Target, a bacterial DUF2283 domain-containing protein: MKPLKVTYDGEANAAYIYLTDPQVQPKSAYTYPCDPIAVDGMINLDFDRSGVLIGIEVLAADSKLPPFLLESAERIDRKGS

Starting binder, a 126-residue nanobody (VHH): QVQLVESGGGLVQAGGSLRLSCAASGRTSSIQAMGWYRQAPGKQRELVAAINRDGSTEYGDFVKGRFTISRGNAKNTVYLQMNSLSVEDTAVYYCAAMIRARPFYDLSNENQYHYWGQGTQVTVSS

This is the structural model for those sequences.
């Protein structure tokens, strides 16, 4: 069983949780924005053309995701300037 | 956190030209793409033009050939040069920015843009 891929950009304070099979390169056909008031921020769901959930985008990630997940995530903002 | 401020809107006669500007501030190094959307009364918001970090561009089908998107030297500002304007171009024009932290992006999908300006009115008179 392989762990899910999670990326974190600390500069943008945004994370992405991949729900794709690593052997597949799907395209997001639909992006569903969760109610920004209800979730106190921006959480978006990506679906392929068949309606399968392929990823979750989380803004304000340091307040929306637990620290252990962000600490283990692949950093995509390694250079600070 | 990114803030976007549009300018350059106004009243213009049909056949005329107008140049819109959008200045980004805040965490601008995180921006993957910037673009322009417009919304006319009673219509859905639609892509006008977008420019990716790598300089590639995308235009709405109705706009191709008349409008040009470009980036300023500092790369925190985008411009929309609108030529050959007609009454059908009357709308509120919004600047939008997409953050680089997402894969599977589509410059024409408005739900993937994270930050939006307040909008600037463009009115084309006959």

The site spans several target strands and their adjoining loops. It combines acidic residues (D9, E11, D46, E57) with nonpolar and aromatic ones (A14, Y16, Y18, I54, L59), and the binder reaches it through its CDR1 and CDR3 loops. Numbering is sequential along each chain, with no antibody scheme, and residues belong to the binder unless identified as the target's. All structures and outcomes are computed predictions, and none is measured. Each mutant is made from and compared with the reference, the best design so far.

## Mutant 1: S29K+A101V

Relative to the starting reference, S29K+A101V gives about the same predicted binding. V101 loses alanine's contact with target D9 but keeps target A14 and adds target A15, E57 and I76. K29 gives up serine's hydrogen bond to target E11, and S30 leaves target A12. The gains and losses may cancel, and neither mutation is kept.

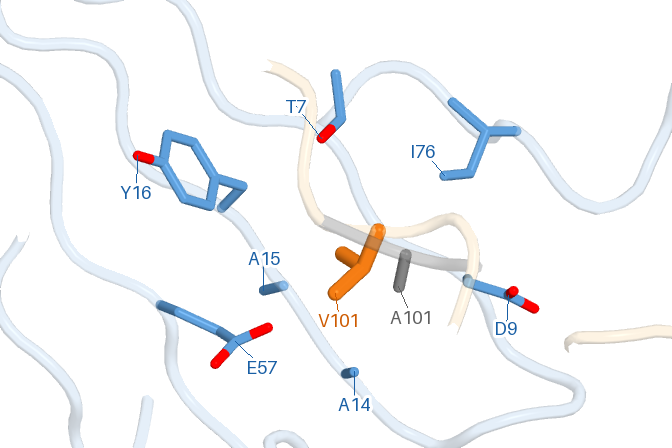
A101V near target A14, A15, E57 and I76, with the old side chain gray, the new one orange and target residues blue. These views use one predicted model apiece and draw its polar contacts as dashes; the text follows the consensus of the predictions, so the two can differ.

## Mutant 2: R102E+N111T

With R102E+N111T, predicted binding deteriorates sharply. In the reference, R102 forms salt bridges with target D46 and E57, and N111 hydrogen-bonds to the backbone of target T31. The mutant cannot be placed reliably and is dropped. Repulsion between E102 and the target's acids is a plausible cause, although N111T may contribute.

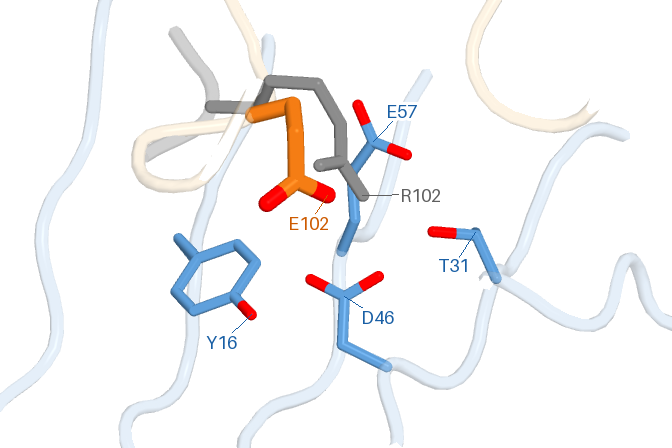
R102E beside target Y16, T31, D46 and E57.

## Mutant 3: I99F+A101Y+P103V

I99F+A101Y+P103V is expected to make the binder stick far less tightly. The small A101 sits against target D9 and A14, P103 rests on target Y16 and Y18, and I99 only grazes target A12. The new aromatic rings may crowd the site, but the mutant's position is too uncertain to tell. The reference stands.

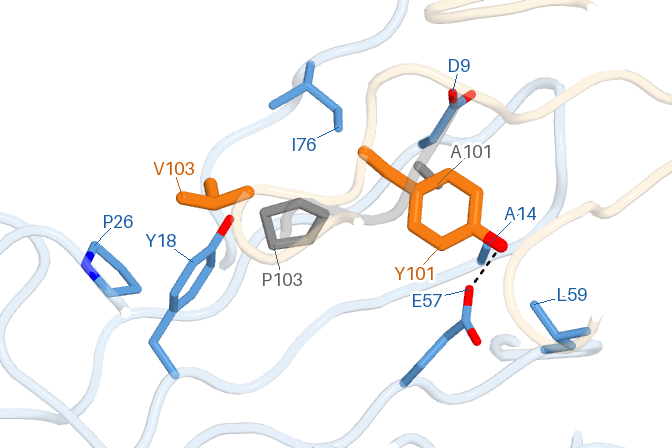
A101Y+P103V among target D9, A14, Y18 and E57.

## Mutant 4: P103W+H114N

Relative to the reference, P103W+H114N makes a poorer predicted binder and is set aside. It replaces both the proline on the target's tyrosines and a histidine that hydrogen-bonds to target E57 and contacts target M42 and L59. No dependable arrangement emerges, and neither mutation can be singled out.

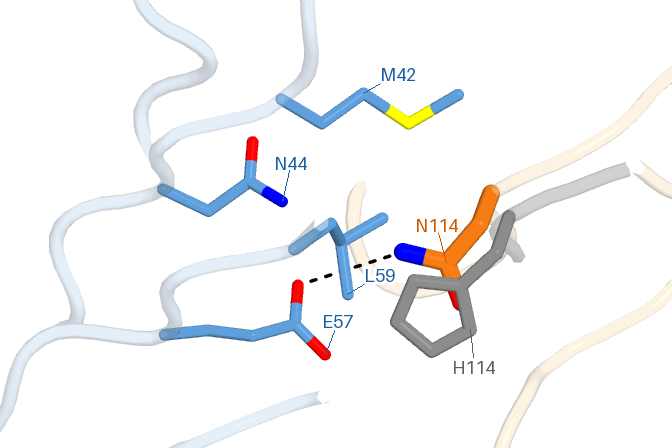
H114N beside target M42, N44, E57 and L59.

## Mutant 5: S30T+A101I

With S30T+A101I, predicted binding improves over the reference. T30 keeps target A12 and adds target E11. Where alanine meets target D9 and A14, I101 lies against target T7, Y8, A14, A15, Y16 and E57. Its branched hydrocarbon side chain probably fills space over the strands, though T30 may share the credit. Both mutations enter the reference.

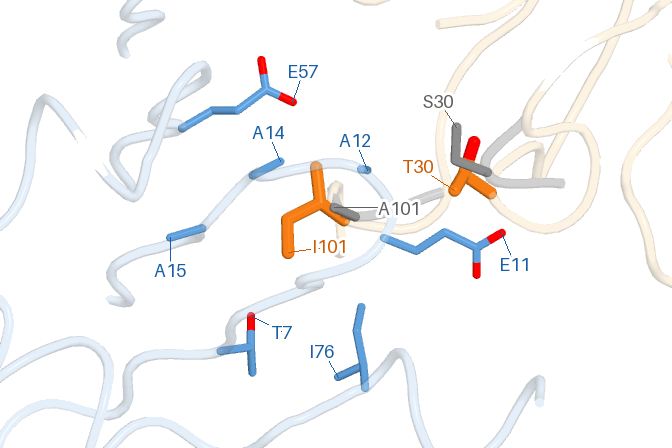
S30T+A101I among target T7, E11, A12, A14, A15 and E57.

## Mutant 6: R27N+P103K+N109S

Put simply, R27N+P103K+N109S leaves a much weaker predicted grip. In the reference, R27 hydrogen-bonds to the backbone of target E11, while N109 is peripheral. A flexible, charged lysine may substitute poorly for proline against target Y16 and Y18, but there is no trustworthy model of the complex to check. The mutant is discarded.

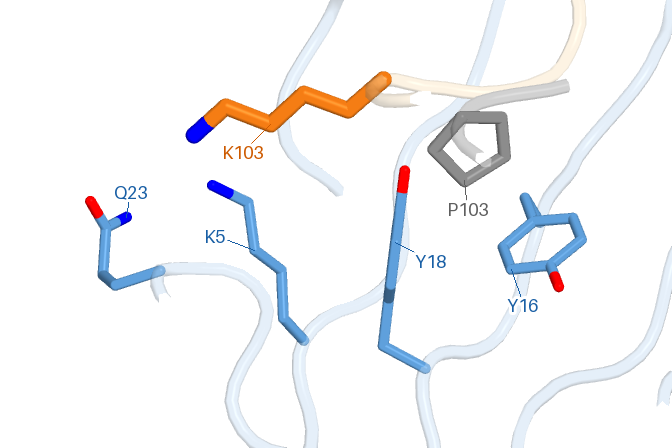
P103K near target K5, Y16, Y18 and Q23.

## Mutant 7: T30Y+P103V

Compared with the reference, T30Y+P103V is a far poorer predicted binder and is not kept. Its placement is unresolved. Tyrosine may be too bulky for threonine's spot on target E11 and A12, and valine lacks the ring that restrains the backbone at position 103.

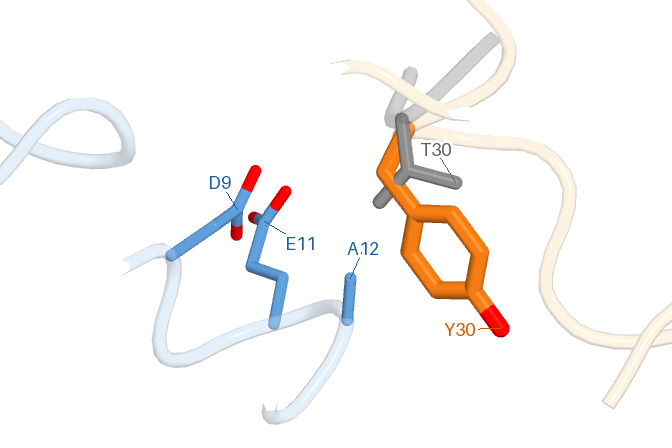
T30Y beside target D9, E11 and A12.

## Mutant 8: Q32N+I99L

With Q32N+I99L, computed binding improves. I99 only brushes target A12, A14 and L59, whereas L99 settles against target A12, suggesting that leucine's branching fits better. Position 32 has no persistent target contact before or after, although an indirect effect is possible. Both mutations are carried forward.

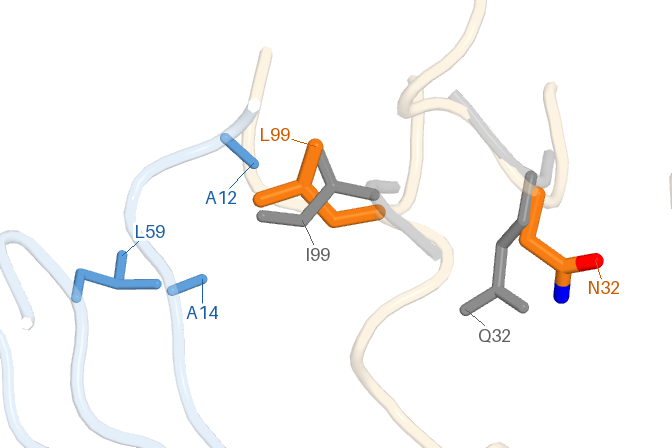
Q32N+I99L with target A12, A14 and L59.

## Mutant 9: R100V+R102H

R100V+R102H is predicted to make the binder stick much less tightly. R100 normally pairs with target D9 and E11, and R102 with target D46 and E57. Valine is uncharged and histidine mostly so, making lost charge pairing a likely explanation, though the new contacts cannot be established. The reference is unchanged.

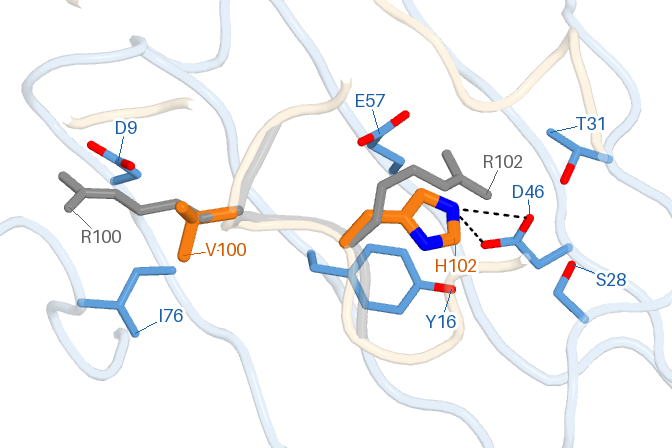
R100V+R102H among target D9, T31, D46, E57 and I76.

## Mutant 10: T30E+L99F+P103M

Relative to the reference, T30E+L99F+P103M makes a much poorer predicted binder, with no well-defined binding geometry. E30 would put an acid beside target E11, F99 would add bulk at target A12, and M103 removes the proline ring. Any of these could be responsible, and none is retained.

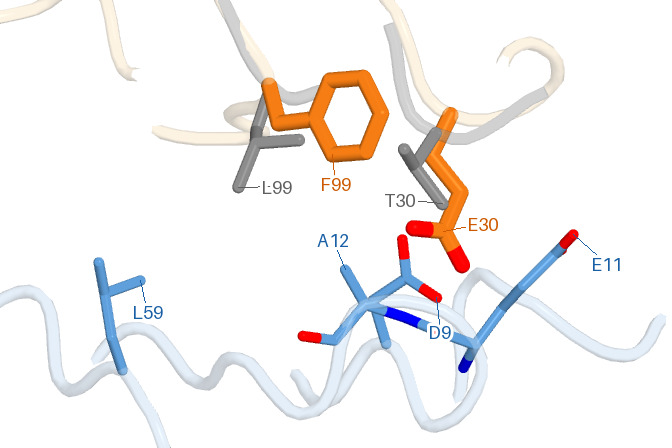
T30E+L99F laid onto the reference's pose, near target D9, E11, A12 and L59.

## Mutant 11: S29R+R100H

With S29R+R100H, predicted binding deteriorates. R29 trades a hydrogen bond to target E11 for a salt bridge and reaches target R78, G80 and S81. H100 hydrogen-bonds to target D9 and the backbone of target I76, but arginine's salt bridges to target D9 and E11 disappear. The added contacts apparently fail to compensate, and the reference stays.

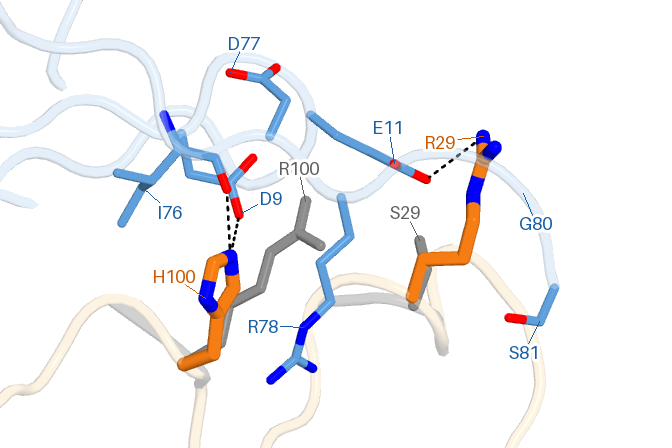
S29R+R100H among target D9, E11, I76, R78, G80 and S81.

## Mutant 12: D106L+E110P+Q112N

Put simply, D106L+E110P+Q112N is expected to make the binder stick more tightly. L106 skims target S28 and A29, and position 110 still has no lasting contact. N112 keeps a hydrogen bond to target T31 but loses those to target S28. Elsewhere, N111 gains contact with target P33, while F104 loses target K27 and S28. These contacts do not explain the gain; proline may stiffen the loop, or shedding negative charge may suit an acidic site. All three mutations join the reference.

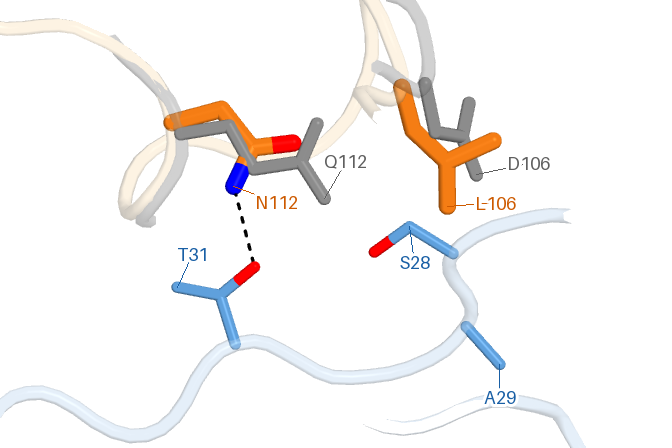
D106L+Q112N beside target S28, A29 and T31.

## Mutant 13: S29N+F104A

Against the reference, S29N+F104A is a poorer predicted binder and is dropped. N29 preserves the hydrogen bond to target E11. F104 nestles among target Y16, Y18, T20, P26 and I54, a patch that alanine scarcely reaches, so lost hydrophobic packing is the likelier cause.

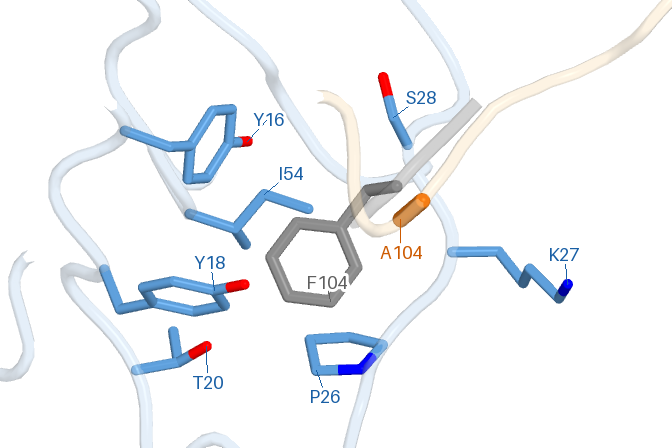
F104A among target Y16, Y18, T20, P26 and I54.

## Mutant 14: F104N+Y105Q

With F104N+Y105Q, modelled binding deteriorates greatly. N104 forms hydrogen bonds with the target backbone at P26 and S28 but gives up the ring's packing, and Q105 loses tyrosine's faint contact with target S28. Polar bonds seem a poor exchange for covering this nonpolar patch. Neither mutation is kept.

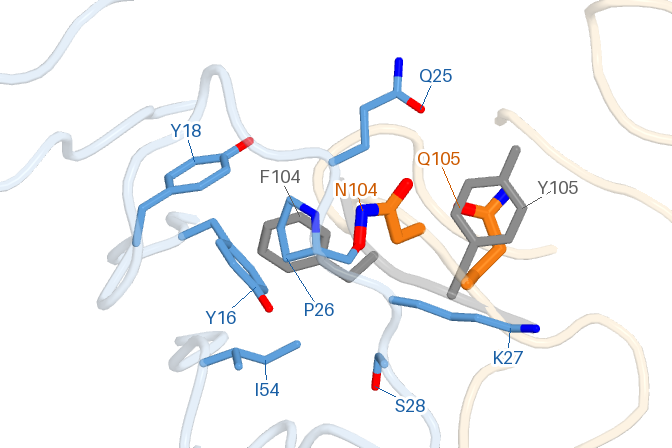
F104N+Y105Q near target Y16, Y18, P26, K27 and S28.

## Mutant 15: L99Y+R100Y

L99Y+R100Y is predicted to loosen the binder's hold severely. Both tyrosines hydrogen-bond to target D9, but the salt bridges of R100 are gone and I101 loses target T7 and Y8. Neutral rings probably cannot replace the charge and may also displace their neighbor. The reference remains.

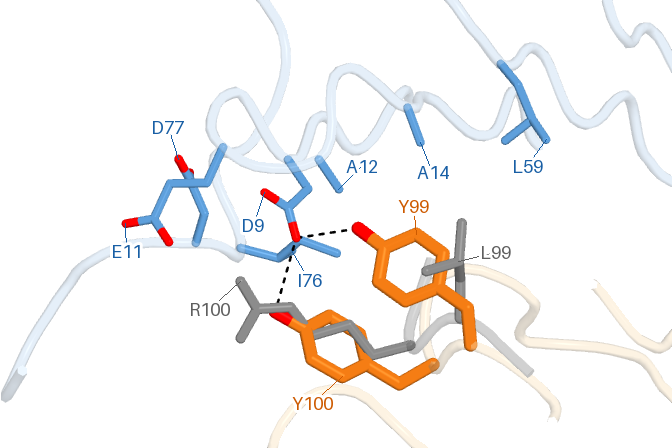
L99Y+R100Y among target D9, E11, A12 and I76.

## Mutant 16: R27V+R100N+R102K

Relative to the reference, R27V+R100N+R102K makes a far poorer predicted binder and is discarded. V27 leaves target E11, and N100 loses the salt bridges to target D9 and E11. K102 still pairs with target D46 and E57 but lacks the hydrogen bond to target T31. T30, L99 and I101 also shed contacts. Keeping the charge at position 102 appears insufficient to offset these losses.

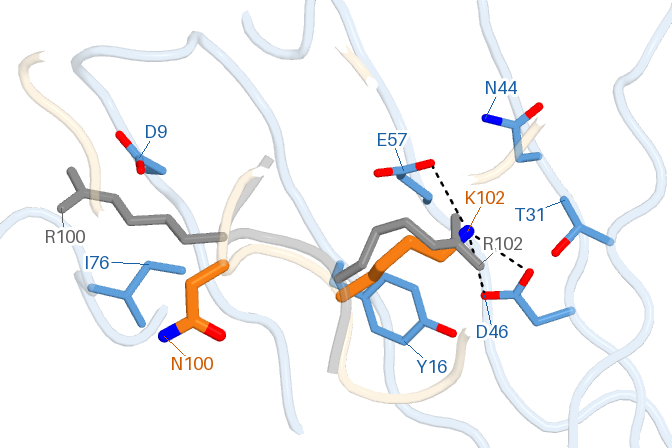
R100N+R102K among target D9, T31, D46, E57 and I76.

## Mutant 17: R102Y+L106I

With R102Y+L106I, predicted binding falls steeply, and the binder's location becomes uncertain. L106I is a conservative change at a marginal contact, so suspicion rests on R102Y, which removes the charge facing target D46 and E57. The pair is not adopted.

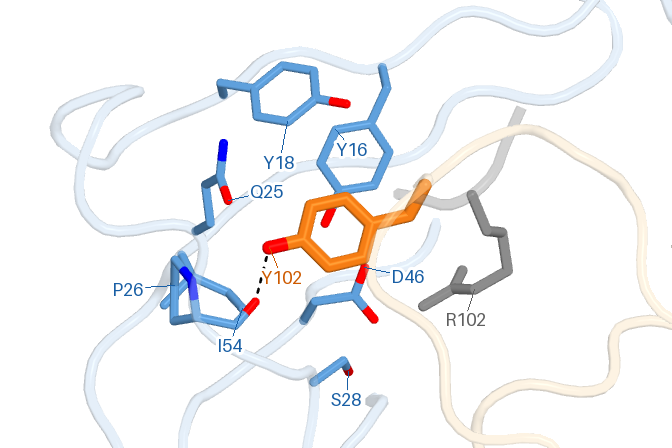
R102Y near target Y16, Y18, D46 and I54.

## Mutant 18: I101W+R102Q+H114Y

I101W+R102Q+H114Y is expected to make the binder stick far less tightly. Tryptophan may overfill isoleucine's space, glutamine cannot form arginine's salt bridges, and tyrosine may disturb histidine's hydrogen bond to target E57. With no reliable structure, these remain conjectures. The reference is retained.

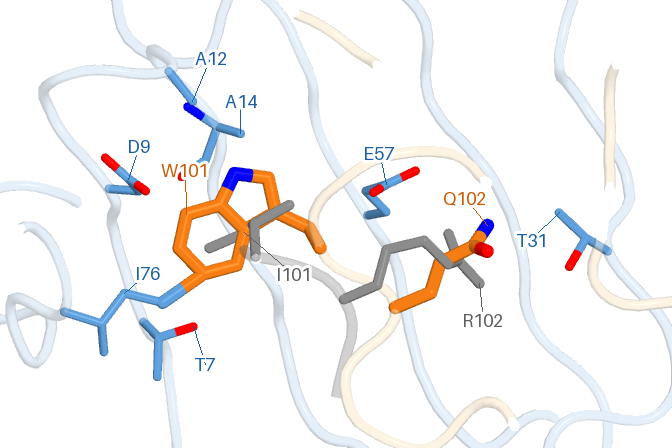
I101W+R102Q among target T7, A14, T31 and E57.

## Final design

The best design carries S30T+Q32N+I99L+A101I+D106L+E110P+Q112N. Its predicted binding is far better than that of the start, and its interface is modelled with confidence.

Final sequence: QVQLVESGGGLVQAGGSLRLSCAASGRTSTINAMGWYRQAPGKQRELVAAINRDGSTEYGDFVKGRFTISRGNAKNTVYLQMNSLSVEDTAVYYCAAMLRIRPFYLLSNPNNYHYWGQGTQVTVSS

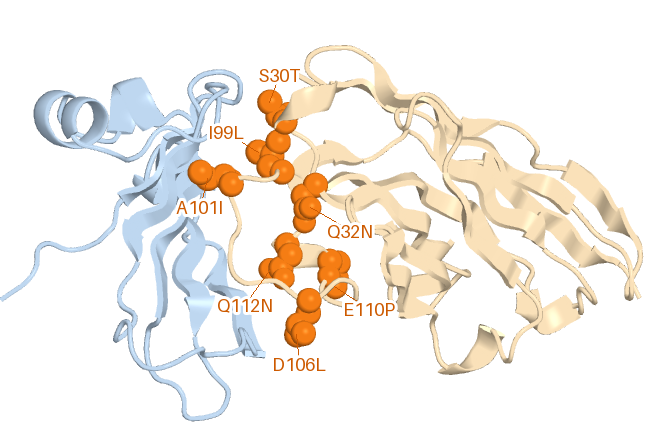
The final complex, with the target pale blue, the binder pale orange and side chains that differ from the start as orange spheres.

Because every mutant combines mutations, preferences at single positions are inferred. The predictions favor an interface carried by CDR3 positions 100 to 104. Arginines at 100 and 102 meet the target's D9/E11 and D46/E57 pairs, with a medium-sized aliphatic residue, isoleucine, between them. Proline at 103 and an aromatic ring at 104 cover target Y16 and Y18.

Around this core, the favored design places leucine at 99 on target A12 and small polar residues at 29 and 30 near target E11. N111 and N112 hydrogen-bond to target T31, and H114 to target E57. The predictions argue against removing either core positive charge, putting aromatic bulk at 99 or 101, replacing P103, or making position 104 small or polar.